# Mutational analysis of a minibinder against a Burkholderia gladioli DUF302 protein

The target was a DUF302 domain-containing protein from Burkholderia gladioli, possibly a single domain of it. Its site comprised a helical face, an adjacent strand and part of a following helix.

Target sequence: MNQAHSDALLSWQSSHDFAGTLAHLRGALADKGIRIFAEIDQAAAAADSGLKMPATVLILFGNPKAGTPVMLQHPLASVELPLRLVVRQAEDGSVRVDYLDAARLLERDYSVDDALLAPLARVPALLKAATTAN

Starting sequence of the 81-residue binder: MSLAEEVKEVAKEFKEKHNLKGVEVEGVLFEVNGKKNVYVSLRLPGGLSLVRVALYVDENALEIAKENLEELYEEYKALRQ

This is the structural model for those sequences.
Amino acid sequence: MNQAHSDALLSWQSSHDFAGTLAHLRGALADKGIRIFAEIDQAAAAADSGLKMPATVLILFGNPKAGTPVMLQHPLASVELPLRLVVRQAEDGSVRVDYLDAARLLERDYSVDDALLAPLARVPALLKAATTAN
Amino acid sequence: MSLAEEVKEVAKEFKEKHNLKGVEVEGVLFEVNGKKNVYVSLRLPGGLSLVRVALYVDENALEIAKENLEELYEEYKALRQ
Repeated sequence: MNQAHSDALLSWQSSHDFAGTLAHLRGALADKGIRIFAEIDQAAAAADSGLKMPATVLILFGNPKAGTPVMLQHPLASVELPLRLVVRQAEDGSVRVDYLDAARLLERDYSVDDALLAPLARVPALLKAATTAN
Repeated sequence: MSLAEEVKEVAKEFKEKHNLKGVEVEGVLFEVNGKKNVYVSLRLPGGLSLVRVALYVDENALEIAKENLEELYEEYKALRQ
């Protein structure tokens, strides 16, 4: 549990602007039948409190068919679900996607079997394909 | 009025129809790989949005936007119980 997130934390530059990155992610998740449970506009939330930050959206997403078996066999792993990614405007002008690789985290820290994690293990490639090139 | 503007208007009318004070309602037509899609959301105070995405809506964009907004409204009401 106190393992450094760096092993499971992925971050890459999108080839799209901020709005385009969101559009491609929303489209790719929907195309795979992956539900977006909620989005949190962190910059808007900060502004509501009189604080300023760069554009930052947290997307909570997942597929209950994949996540439910994990939670049933490993109830403590429920704190790590649903999946989450961040799209943010970086200081250097790039748009970045950050994703905590749940398959790696759940295997390492919760001893979840690879068979249960197989659907989750494909998520990084899906997100990268949606947001890089073209 | 373009289809994108009509989708936005559907969201505006939805907010008015249900008197959703303090909740922002959004409807967006967007294209990925040449296909038209719809994103709808209800954004609560504090930045939390309930979201639906529908792919390949084309001529059905307005009907699908309305249907998805009704589904989000049912979720919103459930959260307030």

All structures were modelled, and every effect was derived from computational comparison rather than measurement.

Initially, the binder's third strand paired with the target strand, Gly47 and Ser49 forming backbone hydrogen bonds to target Asp41 and Glu39. Binder Phe30, Val32, Val53 and Leu55 covered the helical face. Each candidate was made from, and compared with, the parent, meaning the best design so far. All mutations were in the binder.

## 1. Leu50Lys

Next to the parent, Leu50Lys was predicted to bind about equally well. Leu50, in the third strand, had no persistent target contact, whereas lysine hydrogen-bonded to the backbone of target Phe37. The bond brought no evident advantage, and the parent was kept.

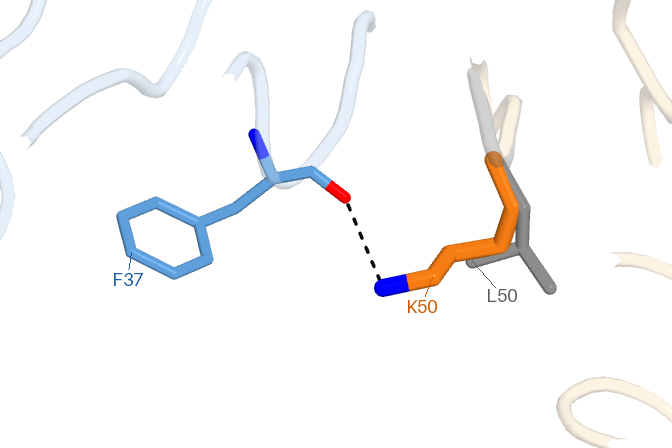
Leu50Lys near target Phe37, with the old side chain gray, the new one orange and target residues blue. The close-ups each come from a single predicted structure, whose polar contacts are dashed; only those that persist from model to model count as bonds in the text.

## 2. Val53Leu + Tyr56Phe

Val53Leu + Tyr56Phe was assessed as probably a worse binder. Val53 had rested against target Arg26 and Ala30, while the loop residue Tyr56 grazed target Asp31. The candidate could not be placed reliably. Leucine may have crowded the helix, but the lost tyrosine hydroxyl could not be discounted.

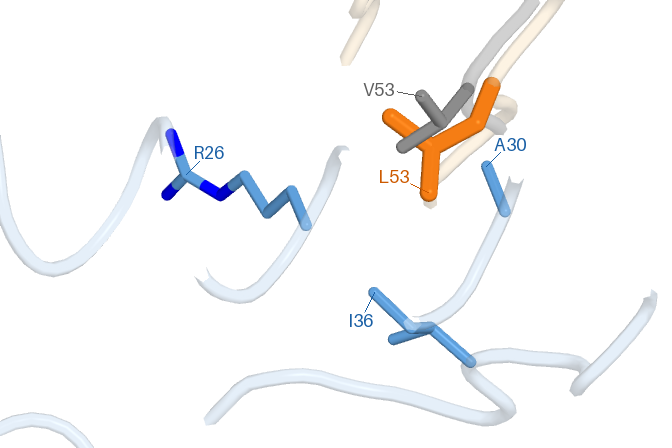
Val53Leu with target Arg26, Ala30 and Ile36.

## 3. Phe30Tyr + Leu48Pro

With Phe30Tyr + Leu48Pro in place, the parent was expected to remain the better binder. Phe30, in the first strand, had contacted target Ala23, and Leu48, in the third, target Ile40. No dependable complex emerged. Proline lacks a backbone amide hydrogen and could have distorted the pairing strand, although neither mutation was tested alone.

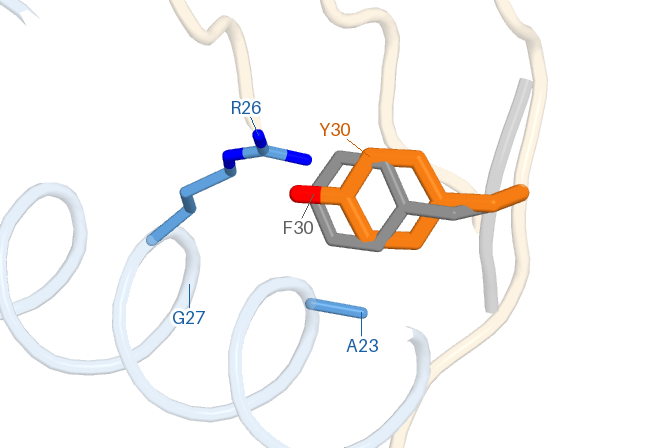
Phe30Tyr with target Ala23, Arg26 and Gly27.

## 4. Leu42Phe + Glu70Lys

Relative to the parent, Leu42Phe + Glu70Lys weakened the predicted association. Neither Leu42 in the second strand nor Glu70 in the second helix had steadily touched the target. The candidate's placement was uncertain, and the contacts offered no explanation.

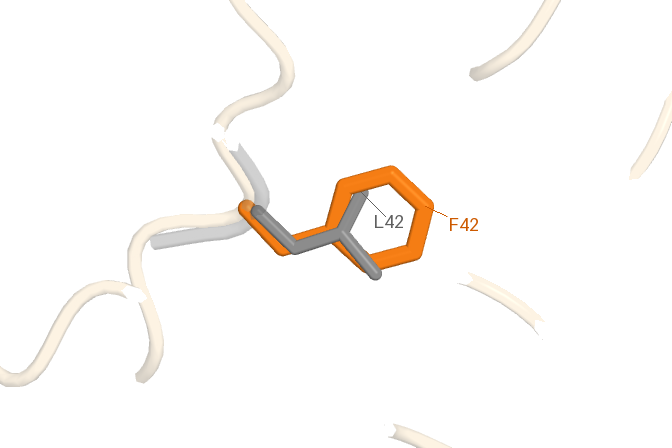
Leu42Phe, with no target residue close enough to be drawn.

## 5. Val51Ile

Val51Ile pushed predicted binding downward. Val51, in the third strand, had fitted against target Ile36 and Glu39, and isoleucine left the binding mode unresolved. Since both residues are hydrophobic and favor strands, the likeliest inference was that there was no room for another carbon.

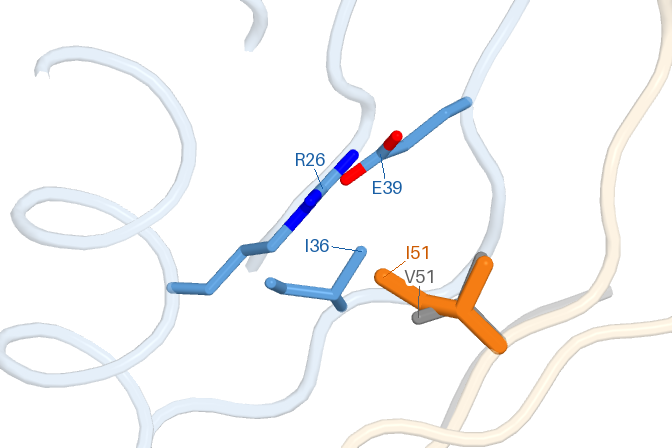
Val51Ile with target Arg26, Ile36 and Glu39.

## 6. Asn33Asp + Leu42Phe

Benchmarked against the parent, Asn33Asp + Leu42Phe ranked far higher for predicted binding. Neither original residue had a lasting target contact. Asp33, in a loop, now brushed target His24, while Phe42 still had none. Elsewhere, binder Lys35 settled against target Asp31 in a salt bridge, and binder Tyr39 lost its hydrogen bonds to target Arg26 and Glu39, along with its packing against the latter.

The gain may have been indirect, through better seating on the helix, but could not be assigned to either mutation. This candidate became the parent.

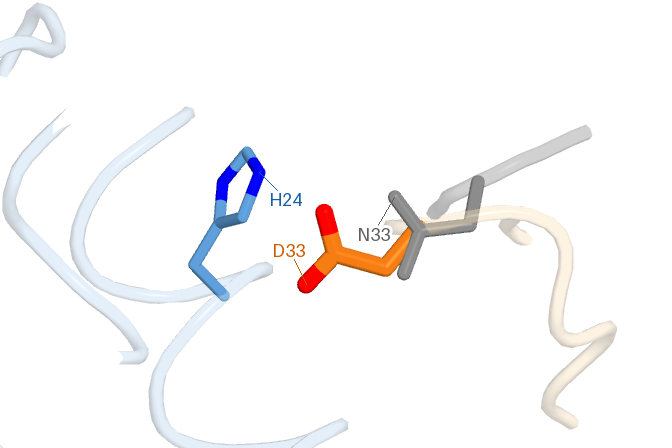
Asn33Asp beside target His24.

## 7. Pro45Arg

Compared with the new parent, Pro45Arg was predicted to bind far worse. Both residues at this loop position only skimmed target Asp48, so arginine gained no salt bridge, although binder Tyr39 recovered its hydrogen bond to target Arg26. The contacts did not explain the loss; proline's rigidity may have shaped the turn into the pairing strand.

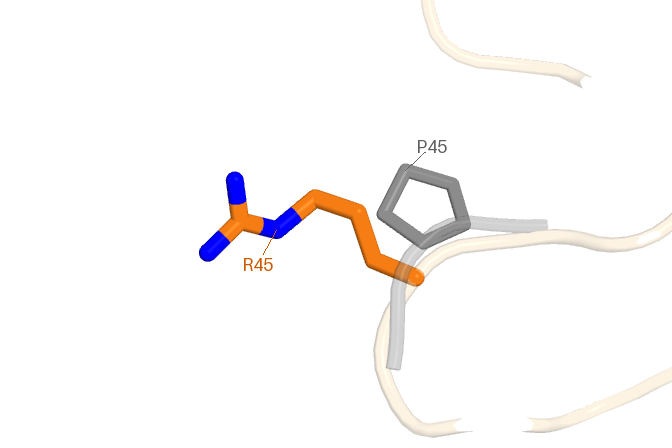
Pro45Arg, with no target residue near enough to be drawn.

## 8. Asn37Ala + Arg52Asp

Asn37Ala + Arg52Asp was judged probably a much worse binder. Asn37, in the second strand, had lightly touched target Gly27 and Ala30, and Arg52, in the third, lay near the like-charged target Arg35. Neither replacement held a target contact, so the charge reversal produced no salt bridge. Renewed hydrogen bonds from binder Tyr39 and closer packing of binder Leu48 on target Ile40 did not compensate.

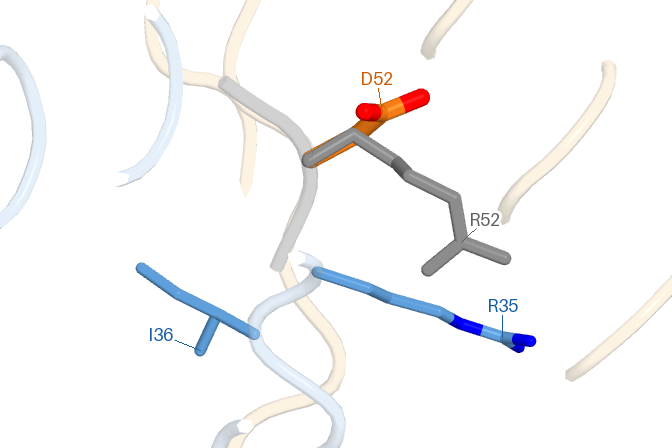
Arg52Asp with target Arg35 and Ile36.

## 9. Leu48Val + Ser49Val

Had Leu48Val + Ser49Val been adopted, predicted binding would have fallen far below the parent's. Leu48 had loosely contacted target Ala38, Glu39 and Ile40, and Ser49 had paired with the backbone of target Glu39. No credible complex was obtained. Valine generally suits strands, but adjacent branched side chains may have obstructed this close pairing.

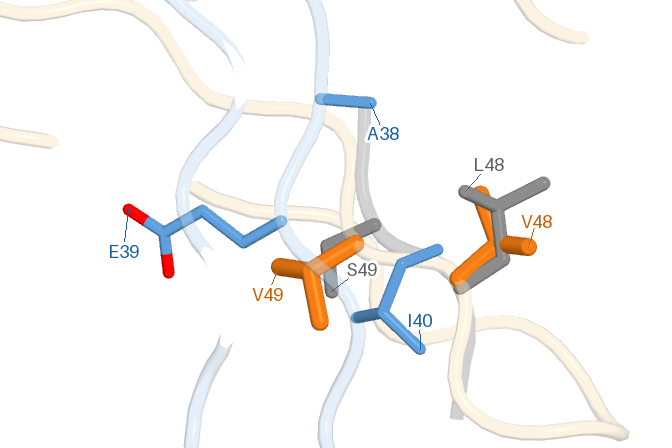
Leu48Val + Ser49Val with target Ala38, Glu39 and Ile40.

## 10. Arg52Gln

Relative to the parent, Arg52Gln greatly weakened the modelled association. Glutamine removed the positive charge near target Arg35, yet the binder could no longer be positioned with confidence. Arginine apparently contributed something that outweighed any repulsion.

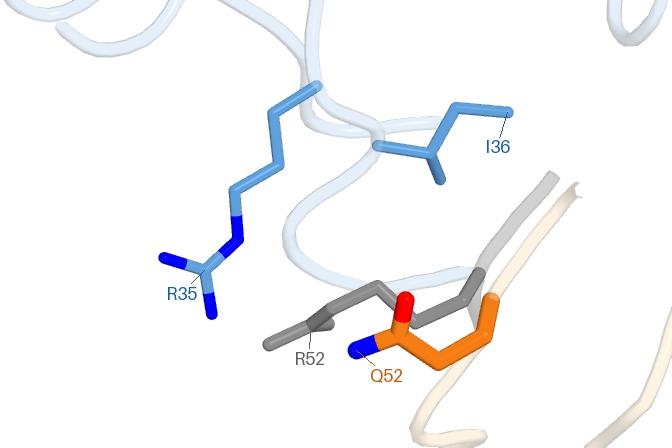
Arg52Gln with target Arg35 and Ile36.

## 11. Ser49Tyr

Ser49Tyr drove predicted binding sharply downward. Serine had shared a backbone hydrogen bond with target Glu39, whereas tyrosine gave no reliable arrangement. As with the earlier valine, a larger side chain may have kept the strands apart.

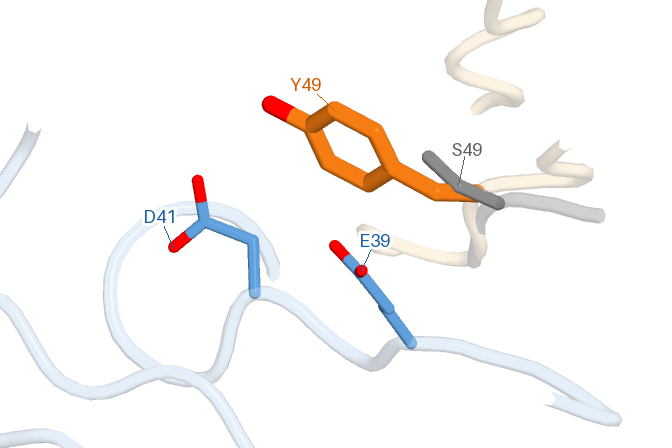
Ser49Tyr with target Glu39 and Asp41.

## 12. Arg52Met

Against the parent, Arg52Met ranked far lower for predicted binding. Unlike arginine, which approached target Arg35, methionine had no stable target contact. Binder Tyr39 and Ser49 gained contacts with target Glu39, and Leu55 with target Ala30, but the bridge from binder Lys35 to target Asp31 disappeared. A long, uncharged chain was thus no substitute. Arg52 may have organized the binder itself, perhaps through nearby Glu75, though the target contacts could not establish this.

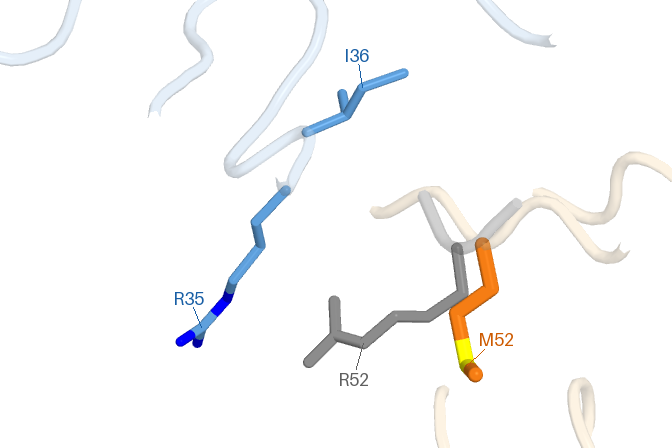
Arg52Met with target Arg35 and Ile36.

## 13. Phe30Gln + Leu55Met

Beside the parent, Phe30Gln + Leu55Met was expected to bind far worse. Phe30 had covered target Ala23 and Gly27, while glutamine only grazed Ala23. Met55 spread across target Gly27, Ala30 and Asp31, where leucine had just reached Asp31. Binder Tyr56 gained packing and a hydrogen bond at target Asp31, but binder Lys35 lost its hold there. The new contacts apparently could not offset losing the aromatic cover, the salt bridge, or both.

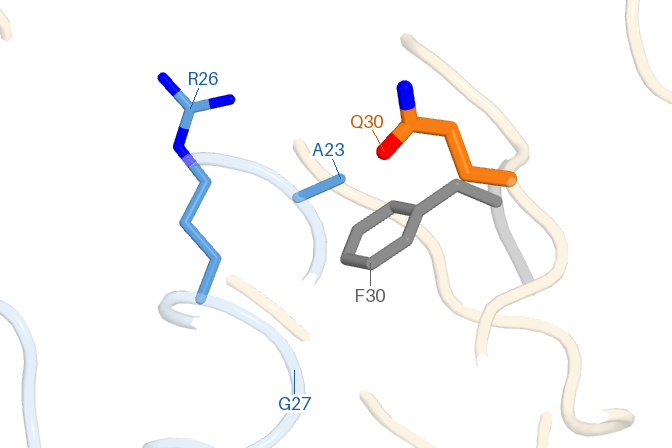
Phe30Gln with target Ala23, Arg26 and Gly27.

## 14. Val53Thr + Leu55Phe

Val53Thr + Leu55Phe was classed as probably a far poorer binder. These third-strand residues had met the target helix, Val53 at Arg26 and Ala30 and Leu55 marginally at Asp31. The new complex was poorly defined. Threonine may have buried a hydroxyl, or phenylalanine may have been too bulky.

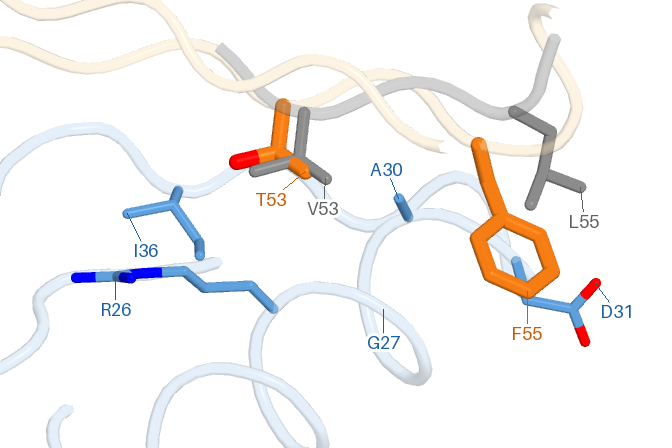
Val53Thr + Leu55Phe with target Arg26, Gly27, Ala30, Asp31 and Ile36.

## 15. Leu48Lys

If Leu48Lys were adopted, the parent was predicted to be much the better binder. Leucine had touched target Ala38, Glu39 and Ile40 only lightly, yet lysine yielded no trustworthy placement. Together with the proline and valine candidates, this suggested that leucine's shape and hydrophobicity both supported the pairing strand.

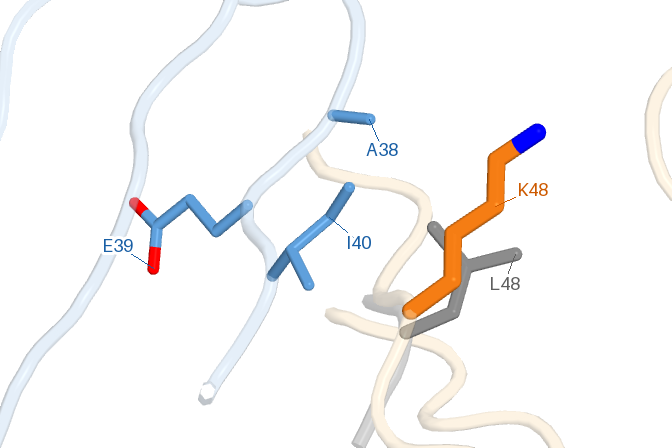
Leu48Lys with target Ala38, Glu39 and Ile40.

## 16. Glu75Asp

Relative to the parent, Glu75Asp severely weakened the computed association. Glu75, in the second helix, had formed a salt bridge with target Arg35, and the aspartate candidate had no well-defined binding mode. Aspartate keeps the charge but is one methylene shorter and less favorable in helices, so reach or helix stability probably mattered.

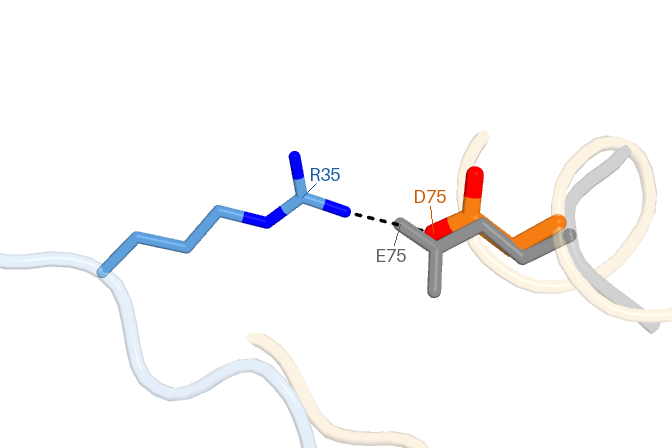
Glu75Asp with target Arg35.

## 17. Asn37Tyr

Asn37Tyr moved predicted binding upward. Where asparagine had merely skimmed target Gly27 and Ala30, tyrosine lay across both and against Asp31, to which it also hydrogen-bonded. Binder Lys35 lost its packing on target Asp31 but kept the salt bridge. Glycine and alanine leave a shallow patch on a helix, which plausibly suited a flat ring with a polar tip. This candidate became the parent.

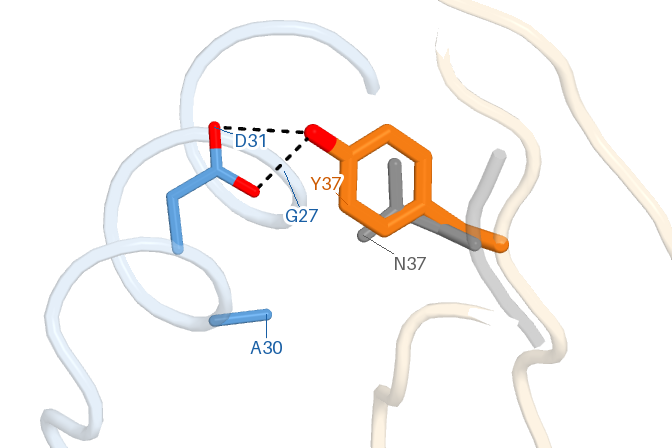
Asn37Tyr with target Gly27, Ala30 and Asp31.

## 18. Val32Lys + Tyr37Asn

Measured against the parent in prediction, Val32Lys + Tyr37Asn ranked far lower for binding. Val32, in the first strand, had contacted target Ala23 and His24, and Tyr37 had covered target Gly27, Ala30 and Asp31. The candidate could not be confidently positioned. Because Asn37 had supported a defined complex in the previous parent, the further damage probably came from placing lysine at a hydrophobic contact.

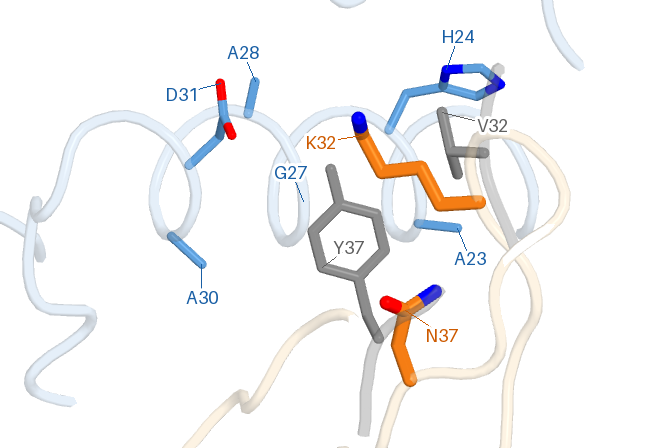
Val32Lys + Tyr37Asn with target Ala23, His24, Gly27, Ala30 and Asp31.

## The final design and the requirements of the site

The best design was candidate 17, carrying Asn33Asp + Asn37Tyr + Leu42Phe. It was predicted to bind far better than the starting design, through a confidently modelled interface.

Final sequence: MSLAEEVKEVAKEFKEKHNLKGVEVEGVLFEVDGKKYVYVSFRLPGGLSLVRVALYVDENALEIAKENLEELYEEYKALRQ

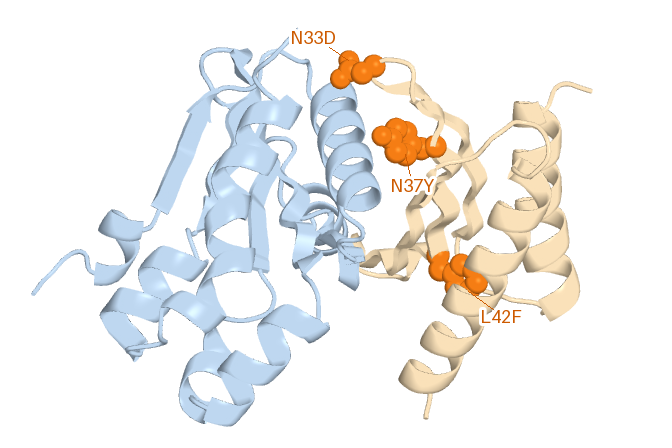
The final complex, with the target pale blue, the binder pale orange and side chains that differ from the start as orange spheres.

Along the target strand, the predictions favored backbone pairing from binder Gly47 and Ser49, with a small side chain at 49, leucine at 48 and valine at 51. On the target helix, they favored hydrophobic cover from binder Phe30, Val32 and Val53, with Tyr39 against target Arg26 and Tyr37 over the shallow patch at target Gly27 and Ala30. Salt bridges bordered this surface, joining binder Lys35, Arg43 and Glu75 to target Asp31, Asp41 and Arg35, respectively.

The predictions also favored keeping Asp33 and Phe42 together, and retaining Pro45 and Arg52 despite their unpromising contacts. They argued against enlarging binder positions 49 and 51, shortening Glu75, or placing polar or charged side chains at the hydrophobic contacts.